The target is the HicB-like antitoxin of toxin-antitoxin system domain-containing protein from Bacteroidales.

Target sequence: MGTISIIIERADDGTYGAYAENVPGIYGMGRTAAEVKQSIRDAIDTVKESLDTPPPAVLLGDYELAFHYATAEIYS

Starting antibody Fv, with VH and VL each numbered sequentially: VH: EVQLVQSGAEVKKPGASVKVSCKASGYTFTDYAYHWVRQAPGQGLEWIGGIDLLVRRTIYRRKFQGRVTMTADTSTSTVYMELSSLRSEDTAVYYCARDSEFTLLYWGQGTLVTVSS VL: DVQVTQSPSSLSASVGDRVTITCRSSQSITGSSSKIYTSWYLHKPGKAPQLLIYETSKRLSGVPDRFSGSGSGTDFTLTISSLQPEDFATYYCMQEDLGYYTFGQGTKVEIK

Predicted structure:
């Protein structure tokens, strides 16, 4: 089982962006953390469903998403 | 298969410290955050804090700030929780759990810590 | 800190009963209650807590379909549509806000 590691960052205007740290080309954004998580799932689905480019190997088997908040400003 | 196996029961005197371990297996240890939750007799579940190994960050519940330290050893895939200046009200079962999409899906079996004179 | 209040604190029920447990958030660290994630756990003495519902309404694979979750804003609900003998336990909601986790006080479901 592989892991897709997602970093969520809060922008200065309070919106959220995210990217897969270990899978190139996976990005998400939203007004809330919940929206950005869904955006990430949609981006993964798009990459998996592409007819022109085979998906990265981790997406071909069983995988799990791991979400992480970026450092410092959120917790302290 | 994801597993979290905790160290055995501890008996401590007031003022001492306890360090509980939680050994992970079945996945890439450093990709996740780990949380500690306790339950005192007759009480509900209480979150103590968490350690995120990917982004290298800890956060503690305010009431434990200054008494709790969470660490990890990547060579043994083990997270630790150390609680100092123990009091009788710290008697509880202590659980580790691995974060999964901001929920606690995988739990250790629990470690009873008894603080008595 | 966020305060999470469950209701009721305990209840007595019979096999086959419909059970409803509510969970209410008093405030959020982020200041937005409309985006609080709520999850629900079952806990029996001597065993680790078990996740039932995540992201408010998503049932974990392998959890019987008699369990359902719902809610929005600050009010969330776990429903057991037809209580079974193995469902007598204490139930907890938990809310996550930017990596800070808060459990409700618990609801003990007892056999009548």
């Amino acid at each position: 089982m592989g892991t897709i590691s997602i970093i969520i960052e809060r922008a200065d205007d309070g919106t959220y962006g995210a990217y897969a740290e270990n899978v190139p080309g996976i990005y998400g954004m939203g007004r809330t953390a919940a929206e950005v998580k869904q955006s990430i799932r949609d981006a993964i689905d798009t990459v998996k469903e592409s007819l022109d480019t085979p998906p990265p190997a981790v997406l071909l088997g069983d995988y799990e998403l791991a979400f992480h908040y970026a450092t410092a400003e959120i917790y302290s | 298969e994801v597993q979290l196996v905790q160290s055995g029961a501890e008996v401590k005197k007031p003022g001492a410290s306890v360090k509980v371990s939680c050994k992970a297996s079945g996945y890439t240890f450093t990709d996740y955050a780990y949380h500690w939750v306790r339950q005192a007799p007759g009480q509900g579940l209480e979150w103590i804090g968490g350690i995120d190994l990917l982004v290298r960050r800890t956060i503690y519940r305010r009431k434990f700030q200054g008494r709790v330290t969470m660490t990890a050893d990547t060579s043994t895939s083990t997270v630790y929780m150390e609680l100092s200046s123990l009091r009788s009200e710290d008697t509880a079962v202590y659980y580790c759990a691995r974060d999964s999409e901001f929920t606690l899906l995988y739990w250790g079996q629990g470690t009873l810590v008894t603080v008595s004179s | 800190d966020v305060q999470v209040t469950q209701s009721p604190s305990s209840l007595s029920a019979s096999v086959g009963d419909r059970v409803t447990i509510t969970c209410r958030s008093s405030q959020s660290i982020t200041g937005s209650s409309s985006k609080i994630y709520t999850s629900w756990y079952l806990h029996k003495p001597g065993k680790a807590p078990q996740l039932l519902i995540y992201e408010t309404s998503k049932r974990l694979s392998g959890v019987p379909d008699r369990f359902s979750g719902s809610g929005s804003g600050t009010d969330f609900t776990l429903t057991i549509s037809s209580l079974q003998p193995e469902d007598f336990a204490t139930y907890y909601c938990m809310q996550e806000d930017l990596g800070y986790y808060t459990f409700g006080q618990g609801t003990k479901v007892e056999i009548k």

All structures and effects on binding described here are computed, not measured.

What happens in the first trial, with VH L54->I in CDR-H2?

Predicted affinity falls, so the starting design remains the parent, the best design so far. Isoleucine rests against target H68 as leucine does, but nearby VH R57 loses its hydrogen bond to the backbone of target T71, and VH I59 parts from target Y75. Moving the side chain's branch closer to the backbone may disturb how this loop sits.

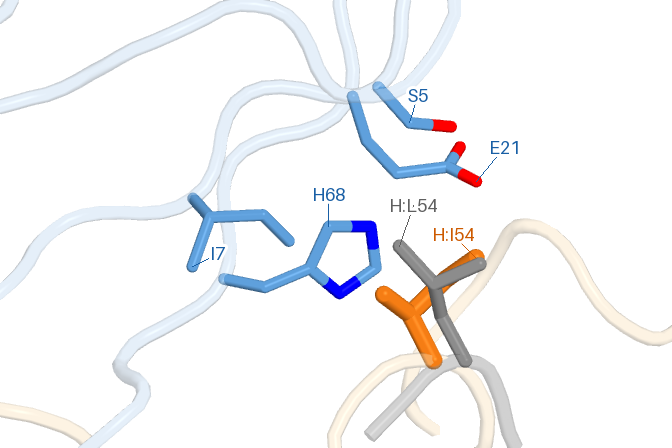
VH L54->I near target S5, I7, E21 and H68, with the old side chain in gray, the new one in orange and target residues in blue. The close-ups each come from a single predicted structure, whose polar contacts are dashed; only those that persist from model to model count as bonds in the text.

What does VH R98->N do in CDR-H3?

This mutation is expected to reduce affinity greatly and is dropped. The arginine forms a salt bridge with target E64, for which asparagine has neither the charge nor the reach. The variant cannot be placed reliably on the target, so the loss of that pairing is a likely explanation, but the new contacts are unknown.

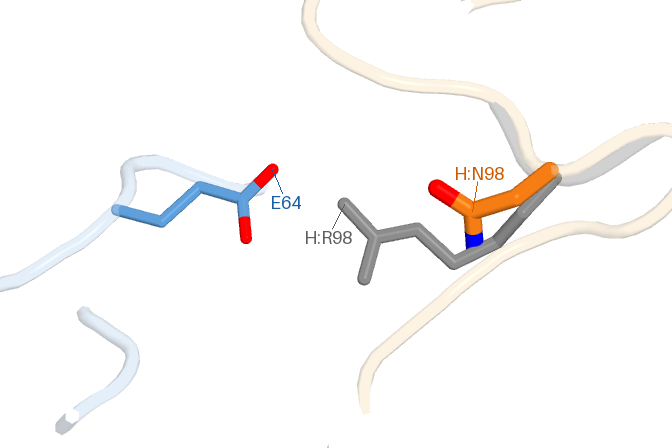
VH R98->N beside target E64, with the variant superimposed on the parent's pose.

How does VH F102->V, further along CDR-H3, fare?

It is predicted to be neutral, and the parent stays. Phenylalanine nestles among target I8, K37, F67 and Y69, whereas the smaller valine finds no lasting partner. VH Y32 also stops packing against target E64, and VH E101 against target F67. Those losses may be offset by a new hydrogen bond between the backbones of VH E101 and target L65, and by VL K35 meeting target A34.

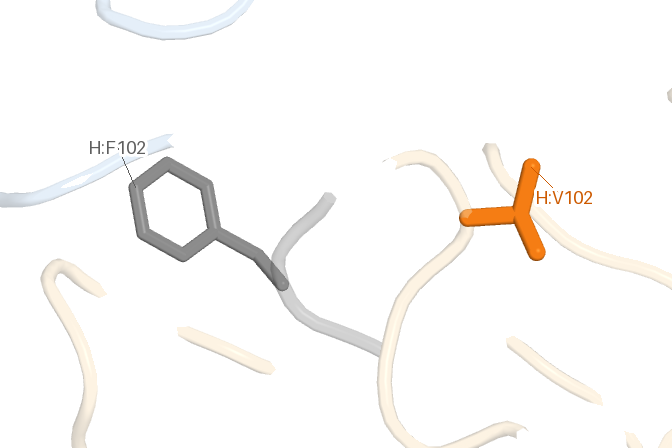
VH F102->V, with the parent superimposed on the variant's pose.

What about VL Y100->V in CDR-L3?

Predicted affinity is about the same, and the mutation is not kept. The tyrosine only grazes target Y75, and valine makes no consistent contact, so there seems to be little to lose here. VH Y32 no longer packs against target E64, and VH R57 loses its hydrogen bond to the backbone of target T71, without evident cost.

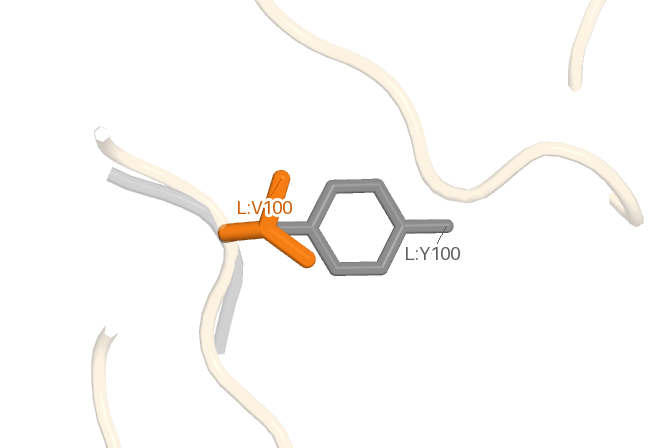
VL Y100->V, with no target residue near enough to be shown.

What is the effect of VH A33->I in CDR-H1?

It is expected to enhance affinity, and this variant becomes the parent. Alanine lightly touches target H68, while isoleucine brushes target F67 as well. The larger hydrophobic side chain may fill space beside these residues, though such light contacts do not fully explain the gain. VH R57 again loses its hydrogen bond to the backbone of target T71, which suggests that this bond is dispensable.

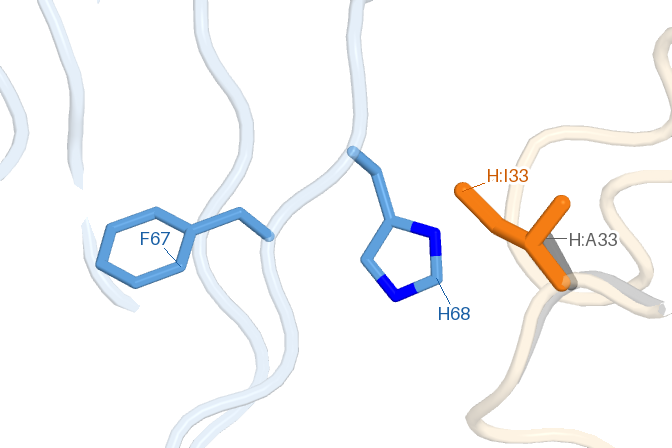
VH A33->I next to target F67 and H68.

How does the new parent respond to VH V55->W in CDR-H2?

The variant is expected to be a weaker binder and is set aside. Valine skims target I7, H68 and Y69. Tryptophan presses against target I7 and A70, and the hydrogen bond from VH R57 to the backbone of target T71 returns. These added contacts do not explain the result, although the bulky ring may be awkward to accommodate.

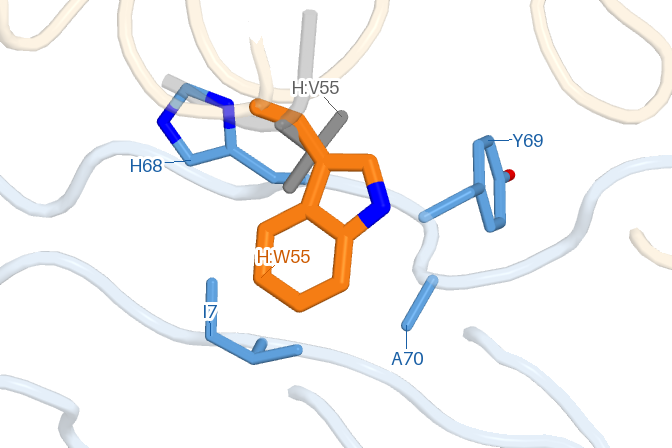
VH V55->W among target I7, H68, Y69 and A70.

What comes of VL E55->W in CDR-L2?

It is predicted to be deleterious, so the glutamate stays. In the parent it forms salt bridges with target K37 and R41, whereas tryptophan merely lies against K37. Among other shifts, VL E96 gains a salt bridge to target K37 and VH E101 loses its backbone hydrogen bond with that lysine. This basic patch of the target's helix appears to suit a negative charge better than an aromatic ring.

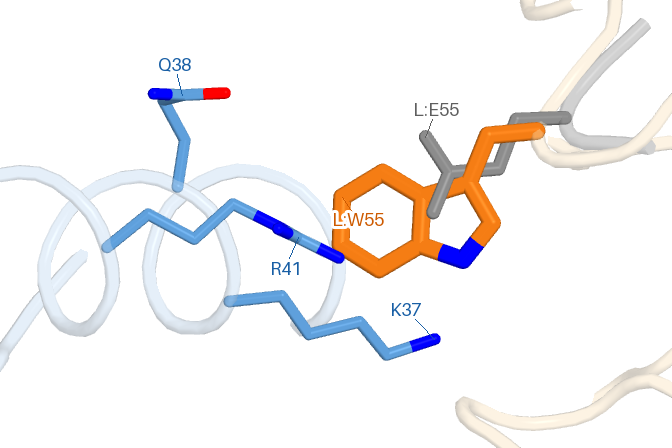
VL E55->W facing target K37, Q38 and R41.

Does VL L98->E in CDR-L3 change anything?

The mutation is predicted to be tolerated, with no clear gain, and the parent is retained. Leucine leans on target Y69. Glutamate instead makes a salt bridge with target R10 and both packs against and hydrogen-bonds to target Y16. The new polar contacts may just balance the lost hydrophobic contact and the cost of stripping water from a charge.

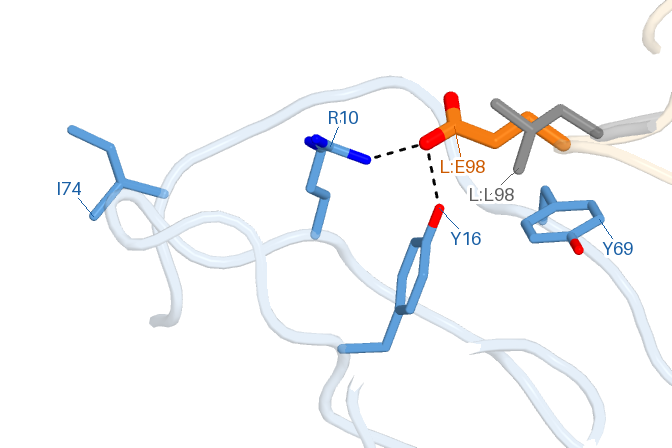
VL L98->E with target R10, Y16, Y69 and I74.

What follows from VH D52->Y in CDR-H2?

It is predicted to be severely damaging and is discarded. The aspartate sits against target H68 and hydrogen-bonds to it. With tyrosine, no dependable model of the complex emerges. Plausibly, the large ring cannot fit where a short carboxylate meets the histidine.

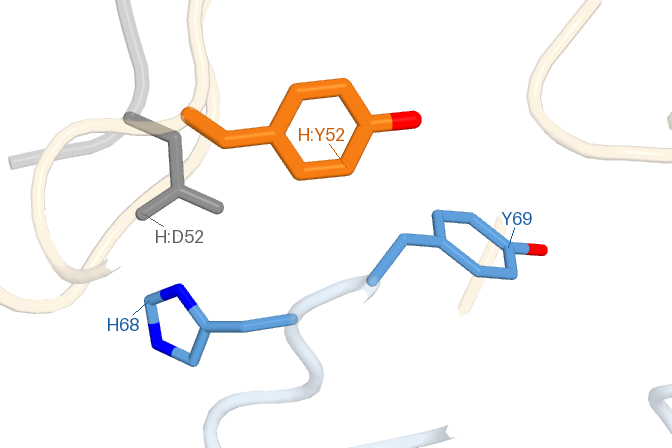
VH D52->Y near target H68 and Y69.

How does the trial of VL Y37->T in CDR-L1 turn out?

Predicted affinity hardly moves, and the parent is unchanged. Tyrosine lies across target A34 and K37, while threonine only just reaches A34. Elsewhere, VH F102 picks up contact with target H68. The tyrosine's packing seems either to contribute little or to be easily compensated.

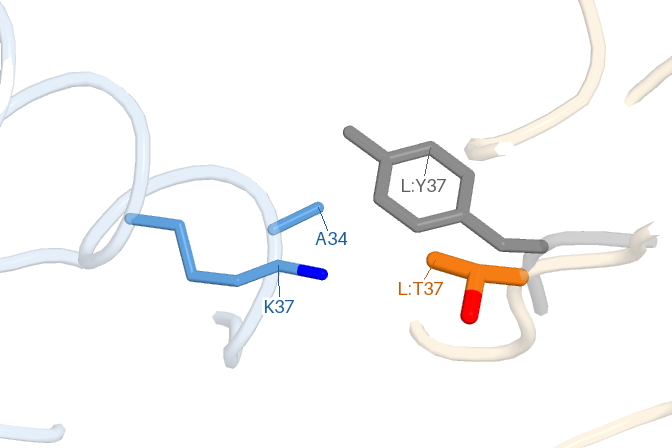
VL Y37->T beside target A34 and K37.

What does VH F102->M do in CDR-H3?

It is predicted to be neutral and is not carried forward. Although hydrophobic, the flexible methionine does not hold the ring's contacts with target I8, K37, F67 and Y69. As with valine, VH E101 gains a backbone hydrogen bond with target L65, and here target K37 also switches its salt bridge from VL E55 to VL E96. The modelled interface seems able to rearrange when the ring is removed.

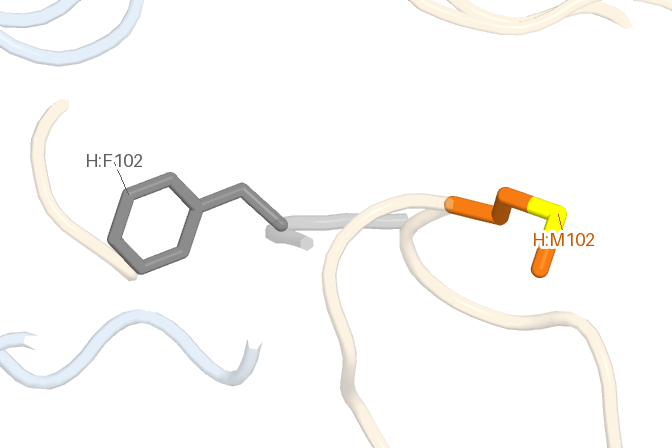
VH F102->M, with the parent overlaid on the variant's pose.

And VL Y37->E in CDR-L1?

Predicted affinity rises, and the mutation joins VH A33->I in the parent. Glutamate keeps contact with target A34, hydrogen-bonds to its backbone and forms a salt bridge with target K37, against which VL E55 now also packs. Since threonine here makes no clear difference, the gain probably comes from the carboxylate's interactions rather than from removing the tyrosine.

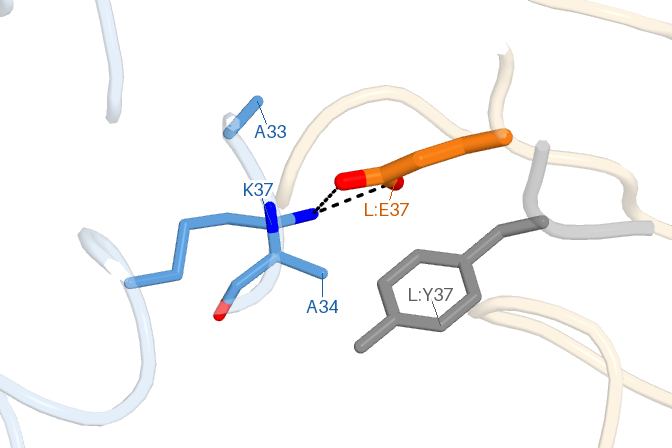
VL Y37->E alongside target A33, A34 and K37.

What is the result of VH S100->N in CDR-H3?

Affinity is expected to stay about level, so serine remains. Each side chain makes only glancing contact with target E64 in this comparison, consistent with one small polar residue standing in for another.

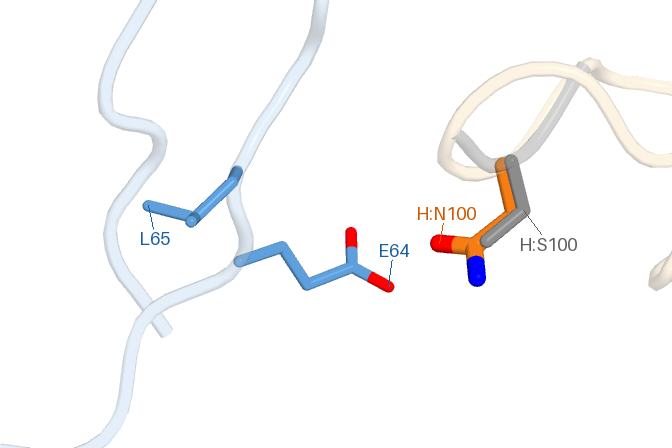
VH S100->N near target E64 and L65.

What happens when VL L98->E is tried on the current parent?

This time it is predicted to be advantageous, and it is kept. Leucine packs against target Y16 and Y69. Glutamate preserves that packing and adds a salt bridge to target R10 and a hydrogen bond to Y16. Elsewhere, VH F102 gains contact with target A33, and VL E37 loses its hydrogen bond to the backbone of target A34.

In the earlier trial, the same mutation gives up contact with target Y69, so retaining it may be what tips the balance. The parents differ only by VL Y37->E, which suggests that a mutation's value can depend on a residue in another loop.

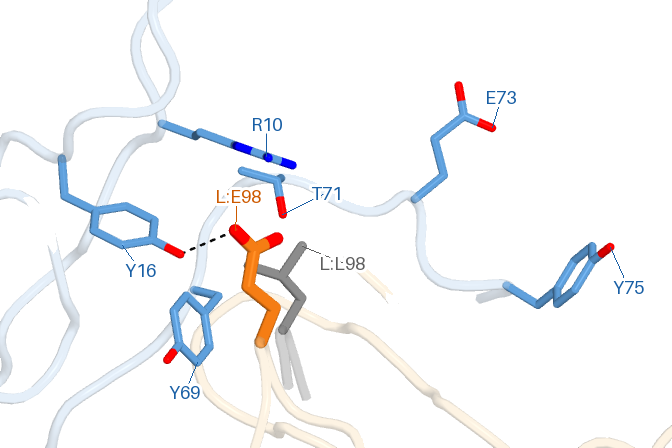
VL L98->E with target residues including R10, Y16 and Y69.

How does VH D31->N in CDR-H1 compare with the parent?

It is predicted to be neutral and is not adopted. Like aspartate, asparagine rests against target T3 and keeps the backbone hydrogen bond with target H68. Neither interaction appears to need a negative charge.

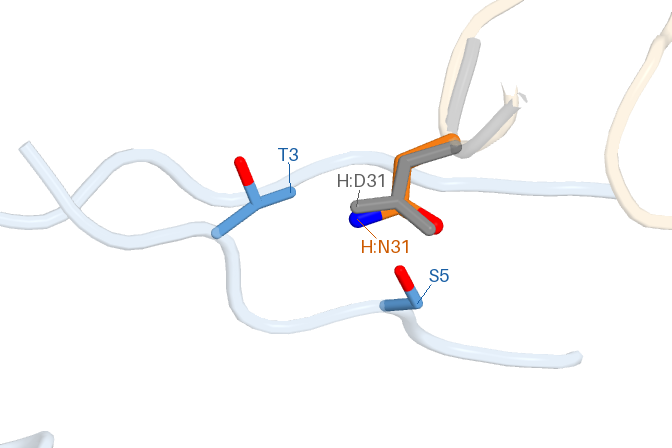
VH D31->N next to target T3 and S5.

Which design comes out best overall?

The one carrying VH A33->I, VL Y37->E and VL L98->E is expected to be a much stronger binder than the starting antibody, and its interface is modelled with confidence.

Its sequence: VH: EVQLVQSGAEVKKPGASVKVSCKASGYTFTDYIYHWVRQAPGQGLEWIGGIDLLVRRTIYRRKFQGRVTMTADTSTSTVYMELSSLRSEDTAVYYCARDSEFTLLYWGQGTLVTVSS VL: DVQVTQSPSSLSASVGDRVTITCRSSQSITGSSSKIETSWYLHKPGKAPQLLIYETSKRLSGVPDRFSGSGSGTDFTLTISSLQPEDFATYYCMQEDEGYYTFGQGTKVEIK

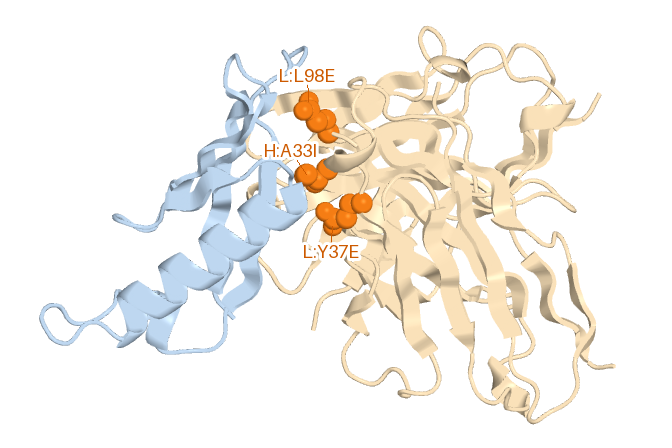
The whole final complex, with the target in pale blue, the antibody in pale orange and the mutated side chains as orange spheres.

So what does this target want from a binder?

The predictions favor acidic side chains opposite the target's basic residues: VL E37 and VL E55 at target K37, VL E55 and VH E101 at target R41, and VL E98 at target R10, preferably with packing against target Y16 and Y69 intact. Along the target's strand, they favor a long, positive VH R98 opposite target E64, a short hydrogen-bonding VH D52 at target H68, and a hydrophobic VH I33 near target F67 and H68.

There is more predicted latitude at VH D31, VH S100, VL Y100 and even the well-packed VH F102, at least for the replacements tried. The predictions argue most strongly against replacing VH R98 with a short neutral residue or VH D52 with a large ring. They also disfavor isoleucine in place of VH L54 and tryptophan in place of VH V55 or VL E55. Overall, they reward well-placed complementary charges and a modest hydrophobic addition over extra aromatic bulk.